# Designing a minibinder against a DUF3368 protein

A phenylalanine on a loop of the target, the DUF3368 domain-containing protein from Staphylothermus marinus, marks one end of a long binding site. From there the surface runs over strands and largely nonpolar helices to a cluster of arginines. The binder is a helical protein of 94 residues. Every structure and binding effect described here is computed, and nothing has been measured.

Target sequence: MCSGNITILVYGDMLLFETINDLLSKLGFKTQYVISSKEYLVKIIKEDYSEKNTIDYAIILNSESIEEIYSYMEKAGLVITNNCIEDNNIVCIKDNDKTYVASILFSLLGIPIDELMKIVDREHRRIVLKAYTYLMYRVINNEVKRLV

Starting binder: MKRKDWKDEVFDFHARIKHMSKKEFYDFLIESLVGFFKNLIINGADEEDAKDLKEFVGKNPDLLKAFEKIIEEAGKDGKISSEEARRLKRFLRQ

The binder's helix 1 lies across that phenylalanine, target F29. Helices 2 and 4 cover the target's surface around M136, and helix 3 faces its arginines. Each variant is compared with the parent sequence, the best design so far. Substitutions are always in the binder, and the residues they contact are the target's.

## D5→F

Binder D5 sits in the loop before helix 1, with no lasting target contact. Computed binding goes down with phenylalanine. The ring finds no partner either, and the contacts leave the loss unexplained.

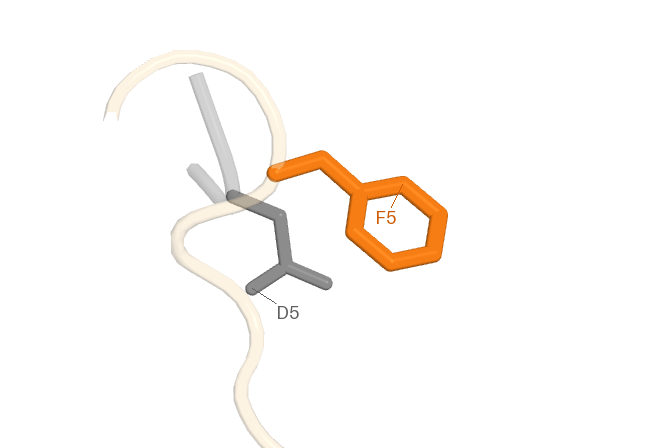
D5→F, with no target residue near enough to draw; close-ups show old side chains in gray, new ones in orange and target residues in blue. The close-ups each come from a single predicted structure, whose polar contacts are dashed; the text counts only contacts that most of the models share.

## F13→H and K22→A

F13 in helix 1 rests on target L108, L109 and G110, while K22 in helix 2 hydrogen-bonds to N142. Predicted binding holds about level. Histidine keeps those neighbors and hydrogen-bonds to the L108 backbone, whereas alanine only grazes V139. The new bond may offset the lost one.

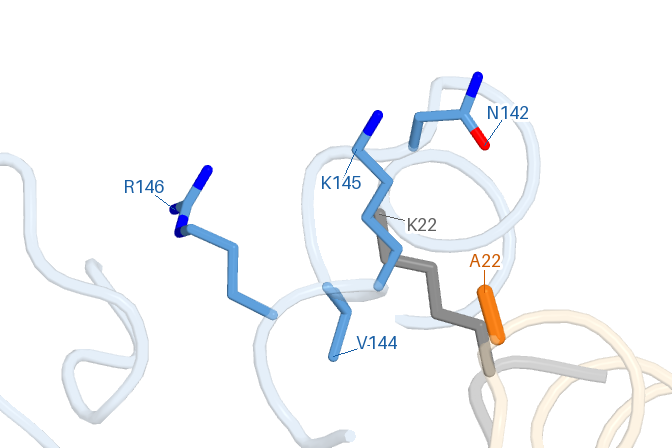
K22→A beside target N142, V144, K145 and R146.

## K18→R and E48→V

K18 in helix 1 brushes target G77, and E48 in helix 3 leans on R122. The pair is expected to make little difference. Arginine makes no steady contact and valine scarcely reaches R122, suggesting that both positions are peripheral.

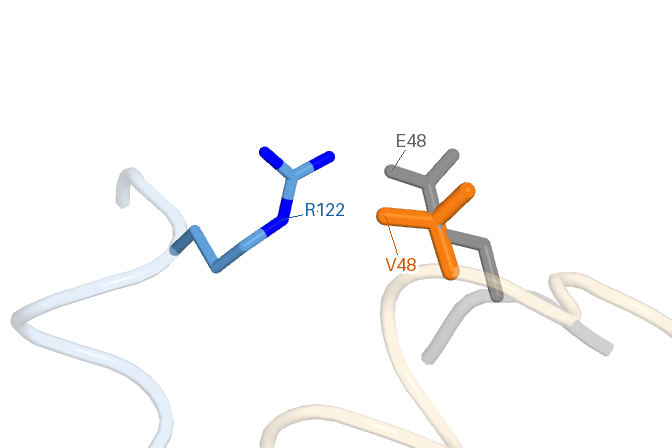
E48→V beside target R122.

## L53→V and L63→V

L53 in helix 3 lies against target R126 and L129. L63 in helix 4 covers T133 and Y134, with a backbone hydrogen bond to the latter. Shortening both is expected to hurt. V53 retains only L129 and V63 loses steady contact, so leucine's reach probably matters at one or both positions.

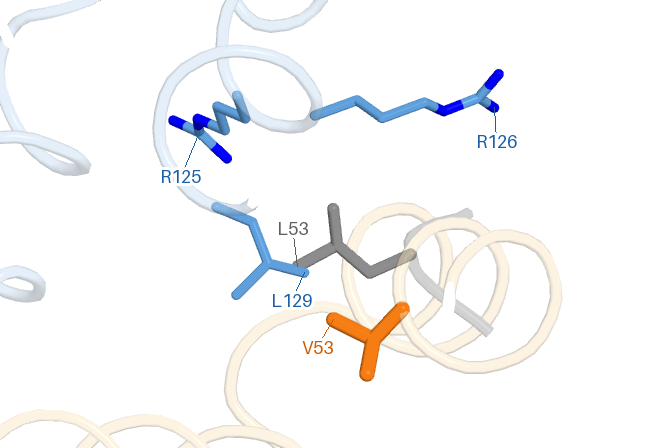
L53→V with target R125, R126 and L129.

## K4→Q and H14→Y

K4, in the opening loop, has no regular partner. H14 in helix 1 touches target I6 and hydrogen-bonds to K52, D56 and Y57. Here computed binding goes down. Q4 remains free, and tyrosine keeps the same neighbors without the bond to Y57. Its larger ring may fit poorly, though the two effects cannot be separated.

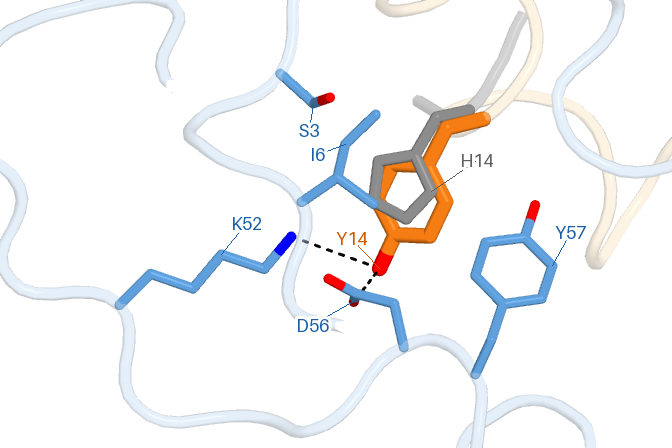
H14→Y among target I6, K52, D56 and Y57.

## I17→F

I17 in helix 1 touches only target Y57. With phenylalanine, computed binding goes up. The ring trades Y57 for L78, L108, R146 and L147, apparently filling a mostly hydrophobic recess beyond isoleucine's reach. This variant becomes the parent sequence.

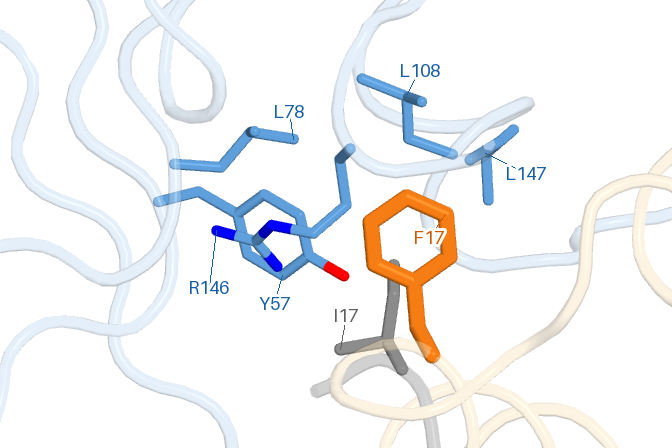
I17→F with target Y57, L78, L108, R146 and L147.

## F36→W and D49→Y

F36 in helix 2 sits on target I113 and M117, and D49 in helix 3 forms salt bridges with R122 and R125. Predicted binding barely moves. Tryptophan adds D114, while tyrosine lies against both arginines, perhaps replacing charge pairing with packing.

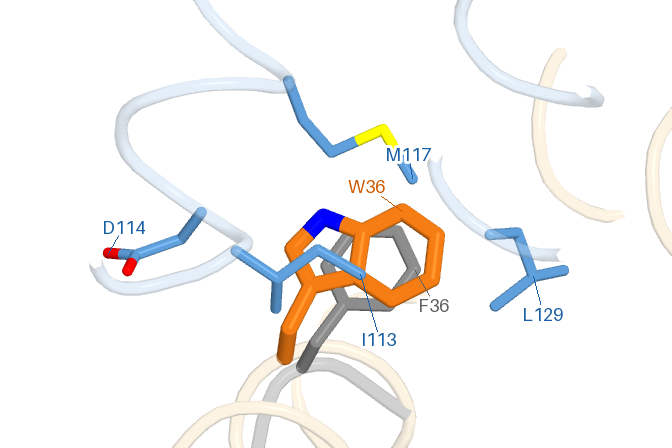
F36→W against target I113, D114, M117 and L129.

## D46→E and D49→N

Binder D46, in the loop before helix 3, pairs with target R122, and D49 with both R122 and R125. The substitutions are expected to be roughly neutral. E46 loses its partner and N49 merely skims R125. These salt bridges seem to contribute little, as is common when water competes for the charges.

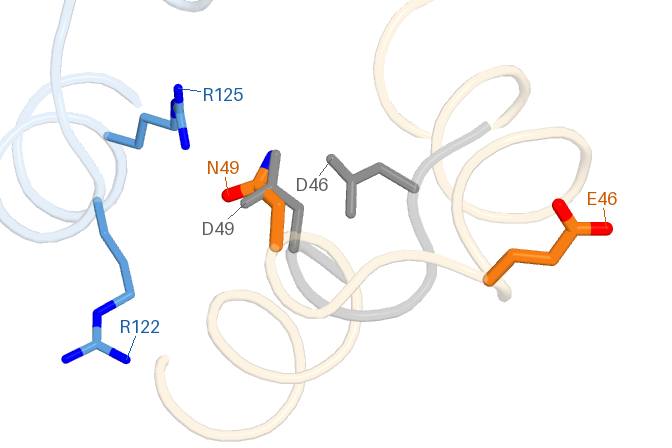
D46→E and D49→N near target R122 and R125.

## V10→G and M20→V

V10 in helix 1 nestles among target F29, L109 and I111, while loop residue M20 grazes L147. Together the substitutions are expected to hurt. Glycine hardly reaches L109 and G110, and V20 has no steady contact. Glycine is the likelier cause, since it removes hydrophobic packing and tends to destabilize helices.

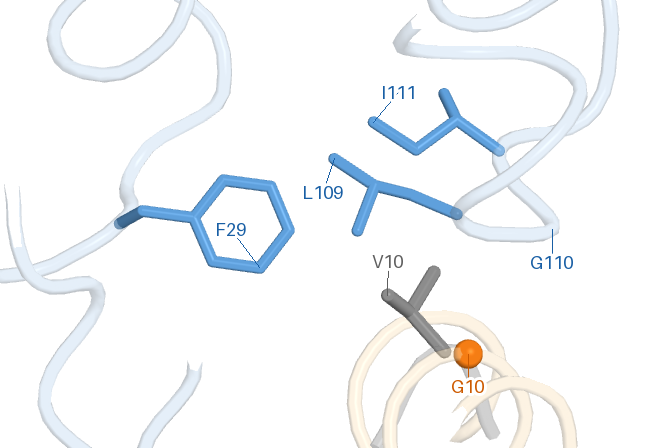
V10→G with target F29, L109, G110 and I111.

## D12→E and F28→I

D12 in helix 1 just reaches target K46, and binder F28 in helix 2 covers G110, I111 and P112. Computed binding goes up, and both substitutions join the parent sequence. Neither new side chain holds a target contact, but binder K22 gains packing and a hydrogen bond to the backbone of I140, and binder L29 meets G110. Removing the ring may let helix 2 settle differently, although neither substitution is tested alone.

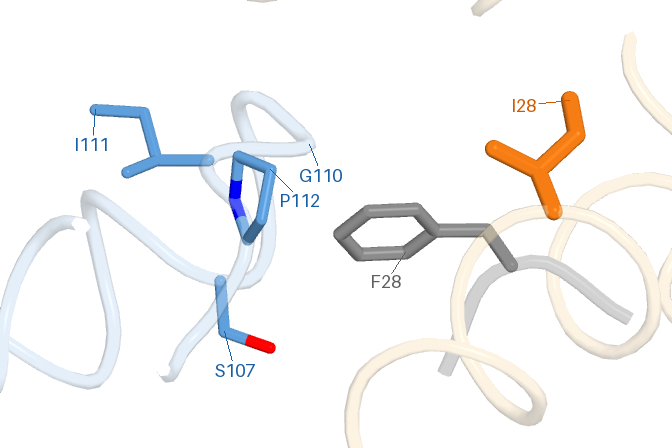
F28→I beside target S107, G110, I111 and P112.

## F11→D and F56→W

F11 in helix 1 is surrounded by target I6, F29, I44, I45 and K46. Binder F56 in helix 3 rests on R126 and K130. Computed binding goes down sharply. Aspartate keeps only K46, now through a salt bridge, while tryptophan retains its neighbors and adds L129. The loss probably comes from replacing a well-packed ring with a charge in hydrophobic surroundings.

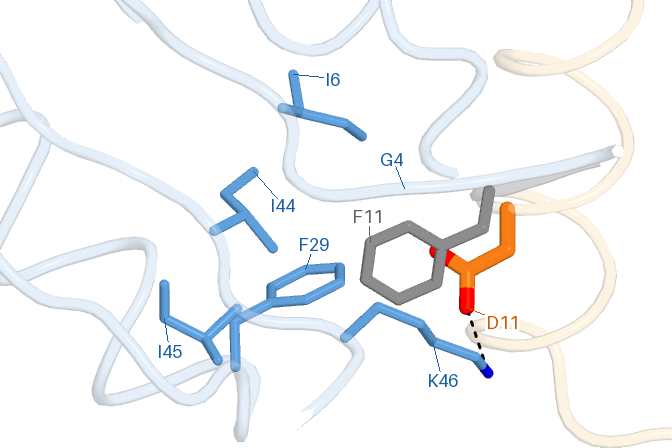
F11→D among target I6, F29, I44, I45 and K46.

## K7→R

K7 in helix 1 stretches along target G28 and F29. Arginine leaves predicted binding essentially unchanged. It preserves that packing, as another long side chain plausibly would, and adds a hydrogen bond to the L27 backbone without evident benefit.

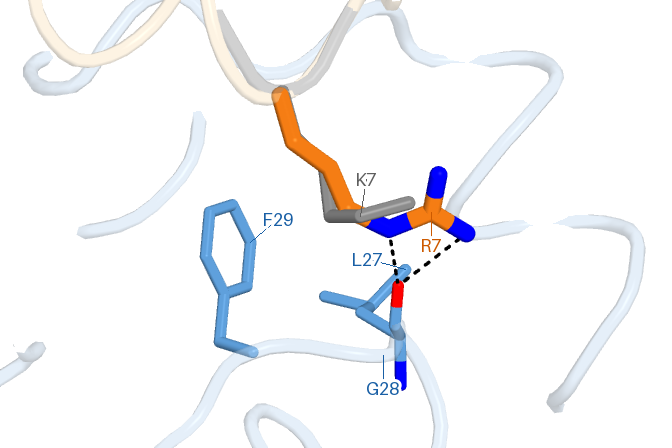
K7→R along target L27, G28 and F29.

## H14→W and A66→W

In the current parent sequence, H14 contacts target I6 and D56 and hydrogen-bonds to Y57. A66 in helix 4 faces Y134 and Y137. The two tryptophans are expected to hurt. W14 hydrogen-bonds to D56 instead and W66 adds T133, but binder N60 and L63 lose their hydrogen bonds to Y134. Either ring could be crowding the interface.

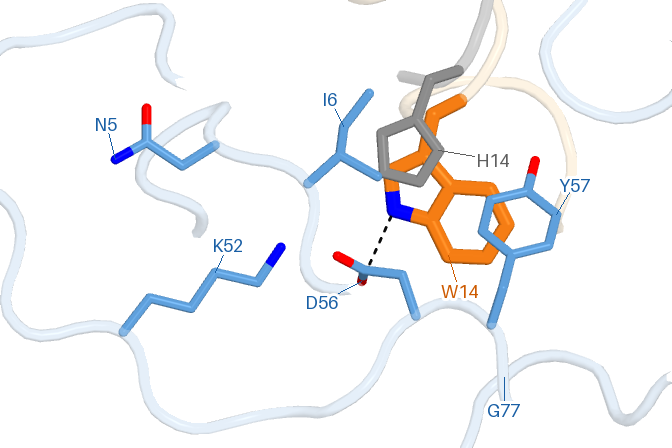
H14→W with target I6, K52, D56 and Y57.

## H14→V and A15→E

H14 again starts against target I6, D56 and Y57, while the adjacent A15 has no stable contact. This pair is expected to help, and it enters the parent sequence. Valine gives up the hydrogen bond but keeps the packing and adds L109, and glutamate touches M1. Nearby, binder V10, F13 and F17 gain contacts with L109, L108 and Y57, respectively. Taken with the tyrosine and tryptophan variants, this suggests that a compact residue seats helix 1 better, though E15 may share the credit.

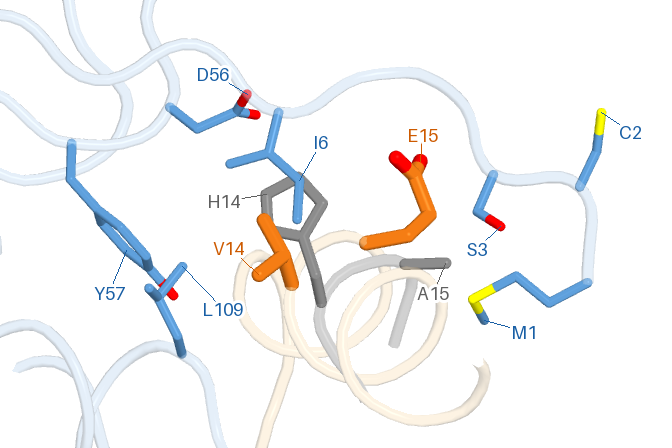
H14→V and A15→E with target M1, I6, D56, Y57 and L109.

## K7→S

K7 still lies along target G28 and F29. With serine, computed binding goes down. The short side chain only brushes F29 and K46, and neighboring binder residues loosen: W6 loses L27 and I111, and F11 loses F29. Since arginine is tolerated, length seems important here, possibly along with positive charge.

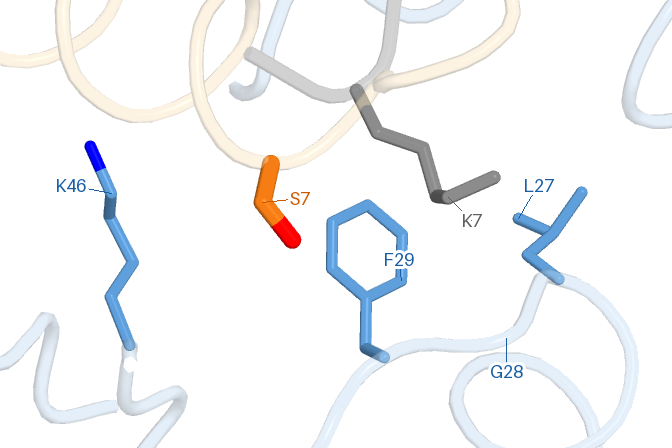
K7→S beside target L27, G28, F29 and K46.

## S32→P and D46→E

S32 in helix 2 touches target P112, and binder D46 pairs with R122. No appreciable change in binding is predicted. Proline keeps the P112 contact and appears tolerated despite its tendency to distort helices, while E46 again gives up the salt bridge.

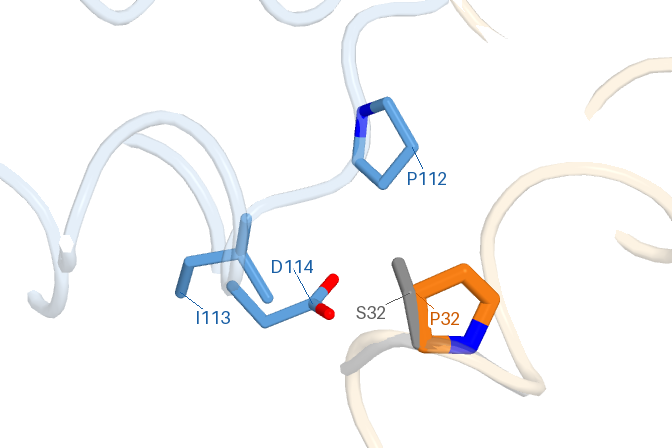
S32→P beside target P112, I113 and D114.

## F36→W and D49→A

F36 now contacts target I113, M117 and L129, and D49 bridges R122 and R125. Computed binding stays about the same. Tryptophan exchanges I113 for D114, and alanine makes no steady contact. Binder D46 loses its salt bridge too, strengthening the inference that these charge pairs are dispensable.

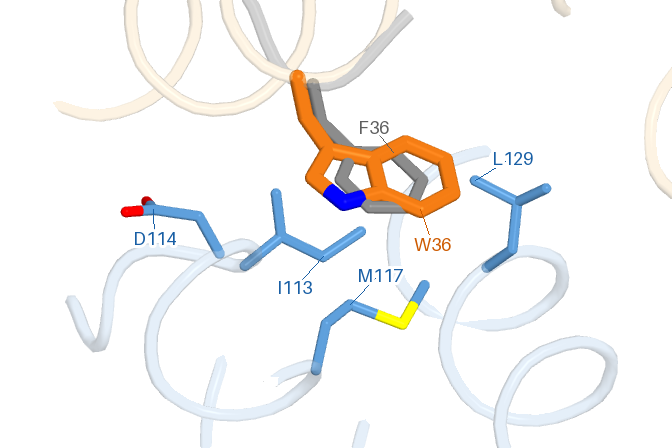
F36→W with target I113, D114, M117 and L129.

## K22→M

K22 now lies against target V139, I140 and L147, hydrogen-bonding to N142 and the I140 backbone, with a main-chain bond to L147. Methionine is expected to hurt badly. It touches only V139 and V148, the hydrogen bonds disappear, and binder F17 and M20 lose L147. Alanine was tolerated here earlier, alongside F13→H, so lysine probably became important only as this network formed in later parent sequences.

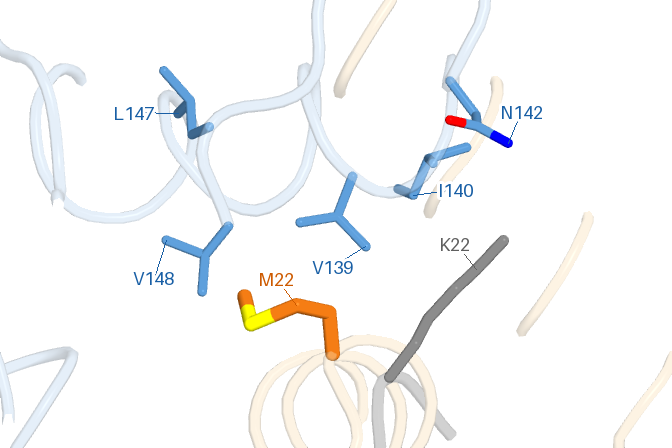
K22→M with target V139, I140, N142, L147 and V148.

## The resulting design

The best design carries D12→E, H14→V, A15→E, I17→F and F28→I. Its computed binding is far better than that of the starting binder, and its interface is predicted with confidence.

Final binder: MKRKDWKDEVFEFVERFKHMSKKEFYDILIESLVGFFKNLIINGADEEDAKDLKEFVGKNPDLLKAFEKIIEEAGKDGKISSEEARRLKRFLRQ

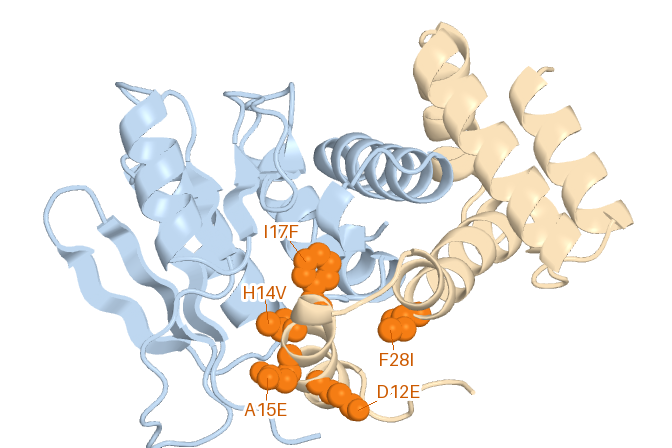
The final complex, with the target in pale blue, the binder in pale orange and side chains that differ from the start as orange spheres.

## What this target wants

The predictions favor a closely fitted hydrophobic face on the binder's helix 1. That means V10 and F11 around target F29, a long lysine or arginine at position 7, and phenylalanine at 17 reaching target L78, L108 and L147. Paired substitutions also point to a compact nonpolar residue at 14, a smaller side chain than phenylalanine at 28, and keeping leucines at 53 and 63. In the final setting, binder K22 is favored for its hydrogen bonds to target I140 and N142.

The models are largely indifferent to salt bridges from binder positions 46 and 49, and accept either phenylalanine or tryptophan at 36. They disfavor phenylalanine at 5, serine at 7 and methionine at 22. Judging from paired variants, glycine at 10, a negative charge at 11 and large rings at 14 are also best avoided.